Engineer: An arginine stands beside a patch of hydrophobic side chains at this site on RelE, an addiction module toxin from Thermococcus.

The target sequence is: MSFRVIIGKNAEKGIRNLPPAHLNRFAELVEALKINPVPVESFDVKKMRGSDRAYRVRLGSYRVLYTVHWDEDTVVILKVEPRERAYR

The starting minibinder, 76 residues long, is: SEIEEREAKLQEKLMKIGEKAGKKVEKVGELSREEAKEVLDALKPMLIQLLAIPNADPALAKFLISNIEKVSKALQ

Modelled complex:
Amino acid sequence: MSFRVIIGKNAEKGIRNLPPAHLNRFAELVEALKINPVPVESFDVKKMRGSDRAYRVRLGSYRVLYTVHWDEDTVVILKVEPRERAYR
Amino acid sequence: SEIEEREAKLQEKLMKIGEKAGKKVEKVGELSREEAKEVLDALKPMLIQLLAIPNADPALAKFLISNIEKVSKALQ
Repeated sequence: MSFRVIIGKNAEKGIRNLPPAHLNRFAELVEALKINPVPVESFDVKKMRGSDRAYRVRLGSYRVLYTVHWDEDTVVILKVEPRERAYR
Repeated sequence: SEIEEREAKLQEKLMKIGEKAGKKVEKVGELSREEAKEVLDALKPMLIQLLAIPNADPALAKFLISNIEKVSKALQ
């Protein structure tokens, strides 16, 4: 079973702004999502509160937000953006 | 299916263009900053297109990323 990954326009903008070092890890994430939309063994995946379908993945100083549409075997990557830092 | 055929042709096109860009990147020290920037601006959209292809070859994605890294380092 495999999933189609759709990259939204807001996510495309964020991908273009990723440092090259993060691009390799992002590509690995996309390939993993095609097989398993919640790849907790290889990535730091969290389900977002208040949503049945939304997840986030931490990639260093960035995060990837995506939704899973199980009824259509589809993952939609919504955003790739810098993480906000916690203040000390 | 017709969609799968279009996706295979797109990947083949991206591979050929990526190989040409890769040859330029092998000589990145000979590129002007403007030429290097043009190569970088071409490679990122190609990577995004490739990643959206369901059965894309992971080796091609790694090749494109490697070239993006080399050009980006040269522009620093």

How do they meet?

Analyst: Nothing here is measured; the structures and the effects on binding are all computed. That arginine is target Arg16, and binder Lys44 lies against it and hydrogen-bonds to its backbone. Further along binder helix 2, Leu47 meets target Leu23, Ile48 meets Glu12 and Ile15, and Leu51 meets Phe26 and Ala27. The backbones of binder Leu51 and loop residue Ile53 hydrogen-bond to target Lys34. From binder helix 3, Ile65, Ile68 and Glu69 rest on target Asn24, Leu23 and Pro20, respectively.

Engineer: Call the best design at any point the template. What does the binder mutation I65H do to it?

Analyst: I65H is predicted to be strongly deleterious. Isoleucine sits against target Asn24, whereas with histidine the binder has no reliable placement. A polar ring may fit poorly there, but there are no dependable new contacts to confirm that.

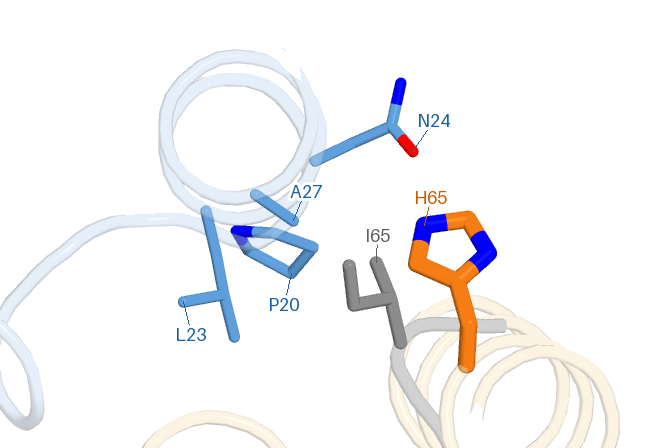
I65H is shown with the old side chain in gray, the new one in orange, and target Pro20, Leu23, Asn24 and Ala27 in blue. Only one of the repeated predictions is pictured each time, with dashes for its possible hydrogen bonds; some don't hold up in repeat predictions, and the text doesn't count them.

Engineer: What about I48L, in helix 2?

Analyst: This variant is predicted to bind more weakly. Leucine touches target Glu12 and Ile15 just as isoleucine does, so the partners alone don't explain it. The two are isomers, which suggests that the position of the branch matters to the fit.

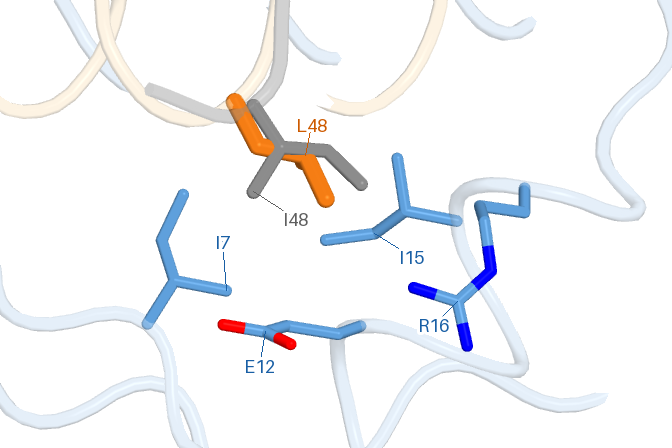
I48L is shown with target Ile7, Glu12, Ile15 and Arg16.

Engineer: And A56V, in the binder's loop?

Analyst: It comes out behind in the prediction. Alanine has no lasting contact with the target, and valine only grazes target Glu31 and Lys34. Those charged neighbors probably offer little reward for extra hydrophobic bulk.

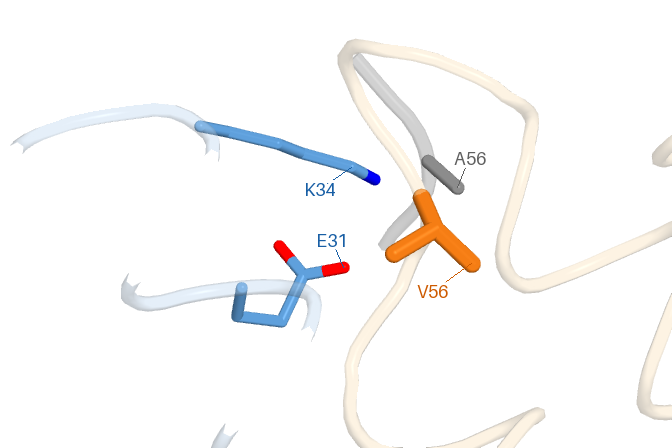
A56V appears beside target Glu31 and Lys34.

Engineer: How does L51V fare?

Analyst: Predicted binding is weaker. Leucine extends from helix 2 to target Phe26 and Ala27, with its backbone bonded to Lys34, while the valine variant cannot be placed with confidence. Valine is shorter and less comfortable in helices, and either property could contribute.

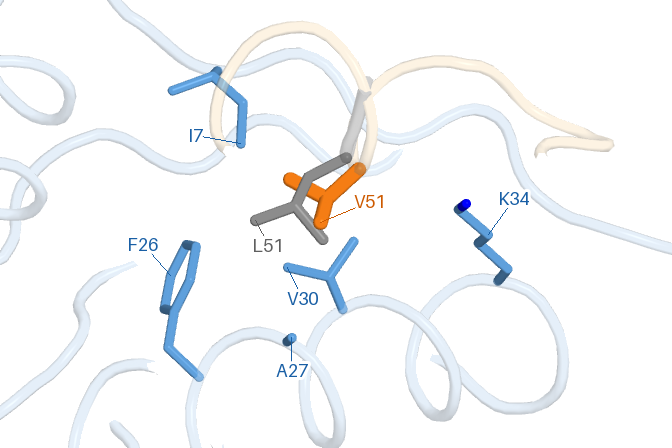
L51V is drawn with target Ile7, Phe26, Ala27, Val30 and Lys34.

Engineer: What happens with K62T, in helix 3?

Analyst: It underperforms in silico. Neither lysine nor threonine keeps a steady contact with the target, so the interface offers no explanation. Threonine's lower preference for helices is one possible cause.

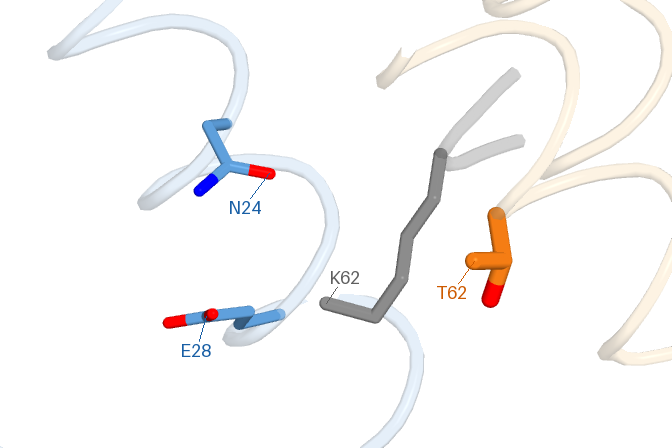
K62T is shown with target Asn24 and Glu28.

Engineer: And E69I, further along that helix?

Analyst: E69I is predicted to be neutral. Isoleucine leans on target Pro20 as glutamate does, which suggests that this contact does not need a negative charge.

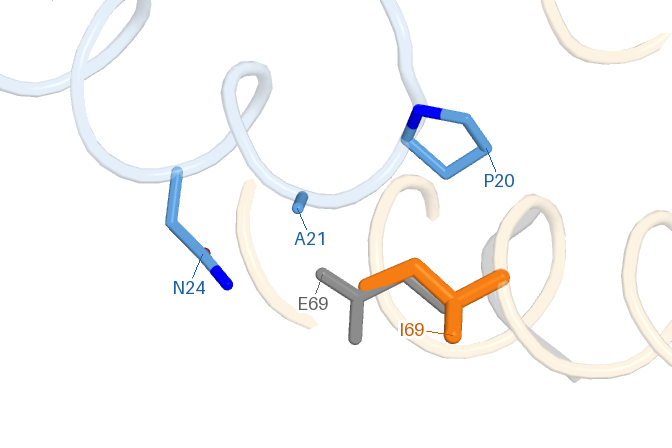
E69I appears with target Pro20, Ala21 and Asn24.

Engineer: What about an aromatic ring there, with E69F?

Analyst: Predicted binding is about the same. Phenylalanine takes over glutamate's contact with target Pro20. Aromatic rings can stack favorably on proline, but no advantage emerges here, and the template keeps Glu69.

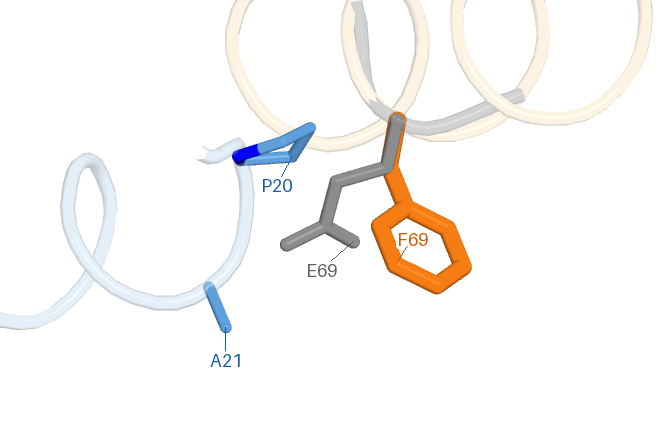
E69F is drawn beside target Pro20 and Ala21.

Engineer: How does I48T compare with the template?

Analyst: It is predicted to be deleterious. Isoleucine's packing against target Glu12 and Ile15 gives way to an uncertain binding arrangement. Threonine keeps the branch near the backbone but is smaller and polar, so branching alone seems insufficient.

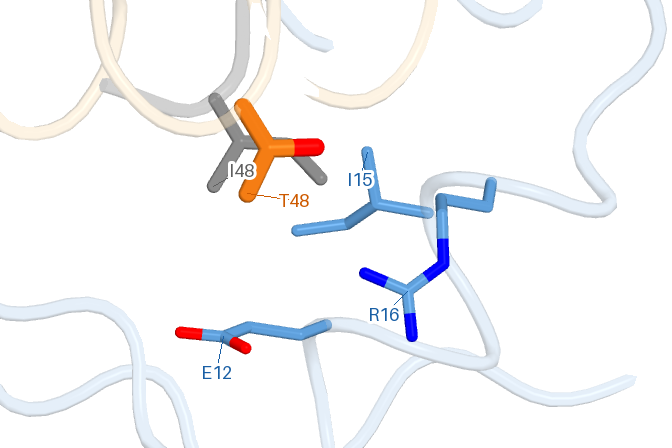
I48T is shown with target Glu12, Ile15 and Arg16.

Engineer: What does P45D do in helix 2?

Analyst: This variant is predicted to bind much more tightly. Proline only brushes target Arg16, while aspartate forms a salt bridge with it. Pairing with that positive charge is the likely reason, and removing a proline may also help the helix. P45D is carried forward in the template.

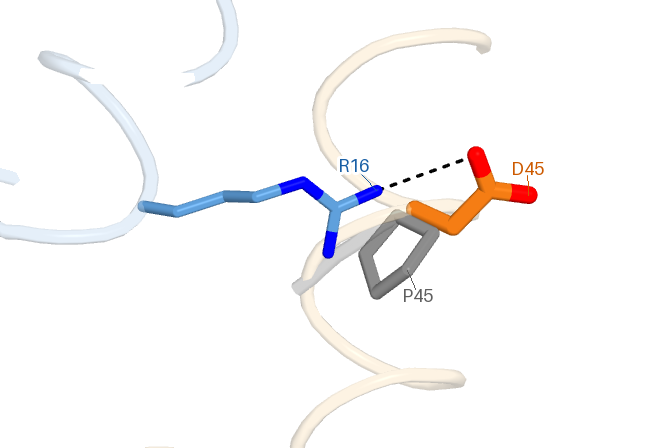
P45D appears next to target Arg16.

Engineer: On that template, what about E69M?

Analyst: It comes out level in the prediction and is not kept. Methionine meets target Pro20 as glutamate does, while binder Leu47 loses its contact with target Leu23 at no evident net cost. Position 69 appears to tolerate quite different side chains.

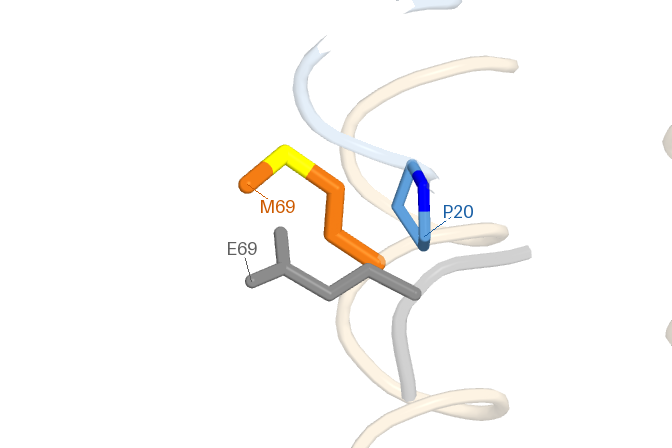
E69M is drawn with target Pro20.

Engineer: And I65K?

Analyst: Predicted binding is weaker. Where isoleucine rests against target Asn24, lysine only skims Asn24 and Ala27, and binder Glu69 loses touch with target Pro20. Together with the histidine result, this suggests that a compact nonpolar side chain suits position 65, even opposite a polar asparagine.

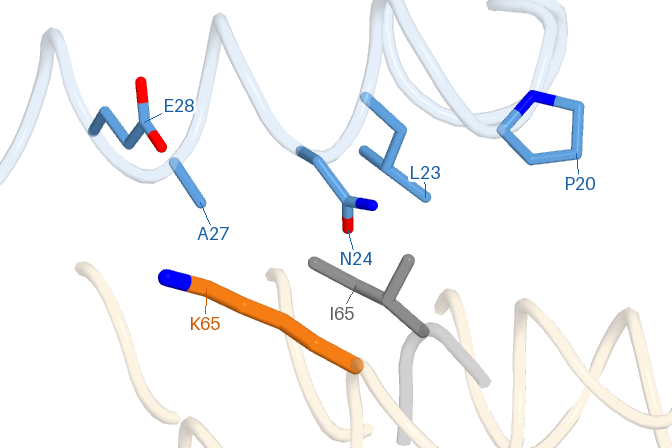
I65K is shown with target Pro20, Leu23, Asn24, Ala27 and Glu28.

Engineer: What does the loop mutation I53D do?

Analyst: It comes out far behind in the prediction. Aspartate retains the backbone hydrogen bond to target Lys34, but other contacts shift. Binder Asp41 gains a salt bridge to target Arg16, and binder Pro58 meets target Glu31. Meanwhile, binder Leu51 loses its bond to Lys34, and binder Ile48 loses the contact with target Ile7 that it has in this template. The binder may be seated less well despite the added contacts.

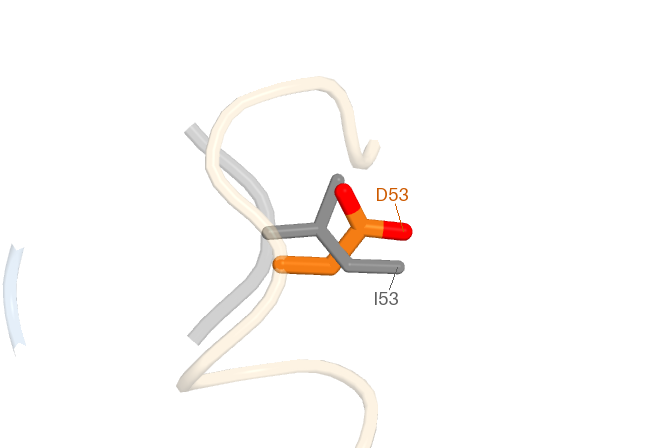
I53D is shown with no target residue near enough to draw.

Engineer: How about I48Y?

Analyst: It is predicted to bind far more weakly. Isoleucine fits against target Ile7, Glu12 and Ile15, but with tyrosine no trustworthy arrangement emerges. The ring is plausibly too large for that space.

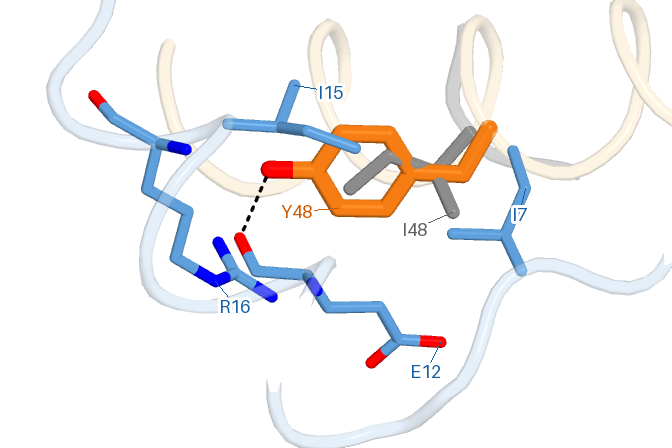
I48Y appears with target Ile7, Glu12, Ile15 and Arg16.

Engineer: And I53E, back in the loop?

Analyst: It underperforms in silico, though less severely than I53D. The backbone bond to target Lys34 persists, so the contacts leave the loss unexplained. Since both acids fall behind isoleucine, the loop may prefer a hydrophobic residue here, despite the target lysine's positive charge.

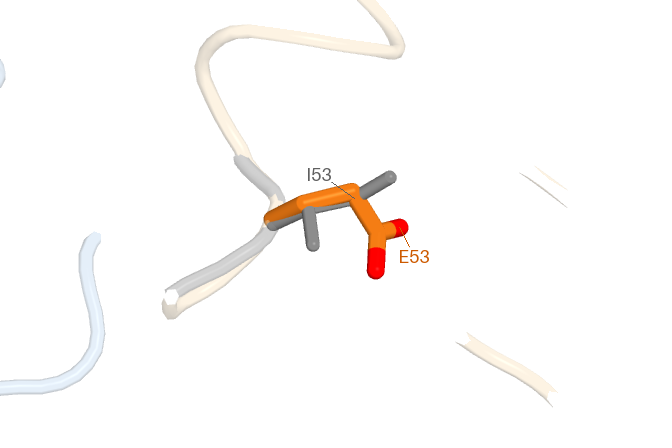
I53E is shown without target residues, as none lies close enough to draw.

Engineer: What is the outcome for I48H?

Analyst: I48H is predicted to be strongly deleterious. The packing against target Ile7, Glu12 and Ile15 is replaced by no clear binding mode. Both rings fare worse at this position than leucine or threonine, consistent with a snug space suited to isoleucine's shape.

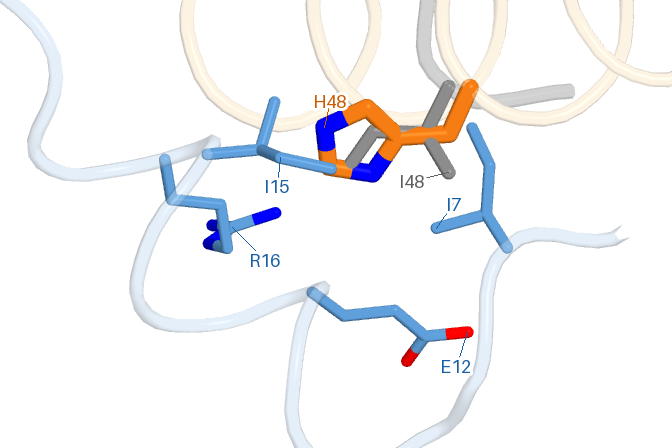
I48H is drawn with target Ile7, Glu12, Ile15 and Arg16.

Engineer: What about K44Y, in helix 2?

Analyst: It outperforms the template in silico. Lysine touches target Arg16 and bonds to its backbone; tyrosine gives up that bond but spreads across target Ile15, Arg16 and Leu23. Binder Asp41 also gains a salt bridge to Arg16. The ring probably covers more hydrophobic surface, and removing a positive charge beside the arginine may help too. K44Y joins P45D in the template.

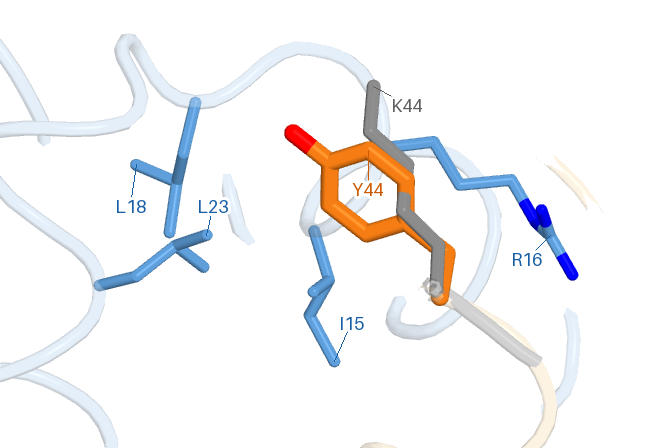
K44Y is shown with target Ile15, Arg16, Leu18 and Leu23.

Engineer: And P54Q, in the loop?

Analyst: Predicted binding is stronger, and the mutation is kept. Proline makes only glancing contact with target Glu31 and Lys34, whereas glutamine hydrogen-bonds to the backbone of target Phe3. Its reach and polar amide probably make that possible, though releasing proline's constraint on the loop could also contribute.

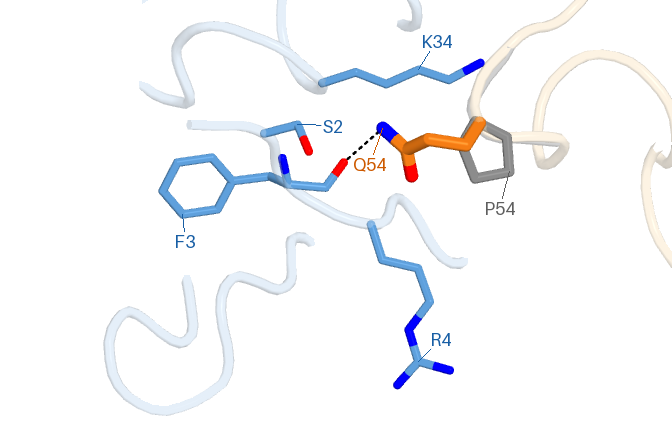
P54Q appears with target Ser2, Phe3, Arg4 and Lys34.

Engineer: Which design is best overall?

Analyst: The variant carrying K44Y, P45D and P54Q comes out far ahead of the start in the prediction, with a confidently modelled interface.

Its sequence is: SEIEEREAKLQEKLMKIGEKAGKKVEKVGELSREEAKEVLDALYDMLIQLLAIQNADPALAKFLISNIEKVSKALQ

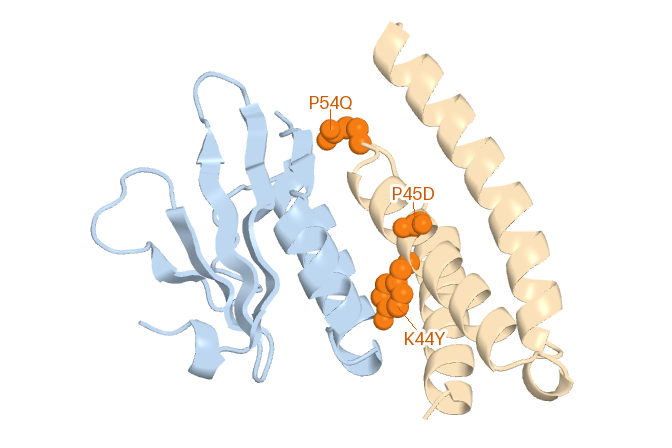
The final complex is shown with the target in pale blue, the binder in pale orange, and the side chains from K44Y, P45D and P54Q as orange spheres.

Engineer: So what does this target want from a binder?

Analyst: The predictions favor surrounding target Arg16 with acidic and aromatic side chains. Binder Asp45, the largest single gain, forms a salt bridge with it, as does Asp41, while Tyr44 covers it along with target Ile15 and Leu23.

They also favor well-fitted aliphatic residues: binder Ile48 against target Ile7, Glu12 and Ile15, binder Leu51 against target Phe26, Ala27 and Val30, and binder Ile65 against target Leu23 and Asn24. Binder Ile68 meets Leu23 too, though no variant tests it. Hydrogen bonds complete the interface, from the backbones of binder Leu51 and Ile53 to target Lys34, and from binder Gln54 to the backbone of target Phe3. Binder position 69 accepts every replacement tried, without gain.

On the binder, the predictions argue most strongly against rings at 48, histidine at 65 and aspartate at 53. They also disfavor leucine or threonine at 48, valine at 51, glutamate at 53 and lysine at 65. Even positions without steady target contacts need care, since valine at 56 and threonine at 62 both weaken predicted binding.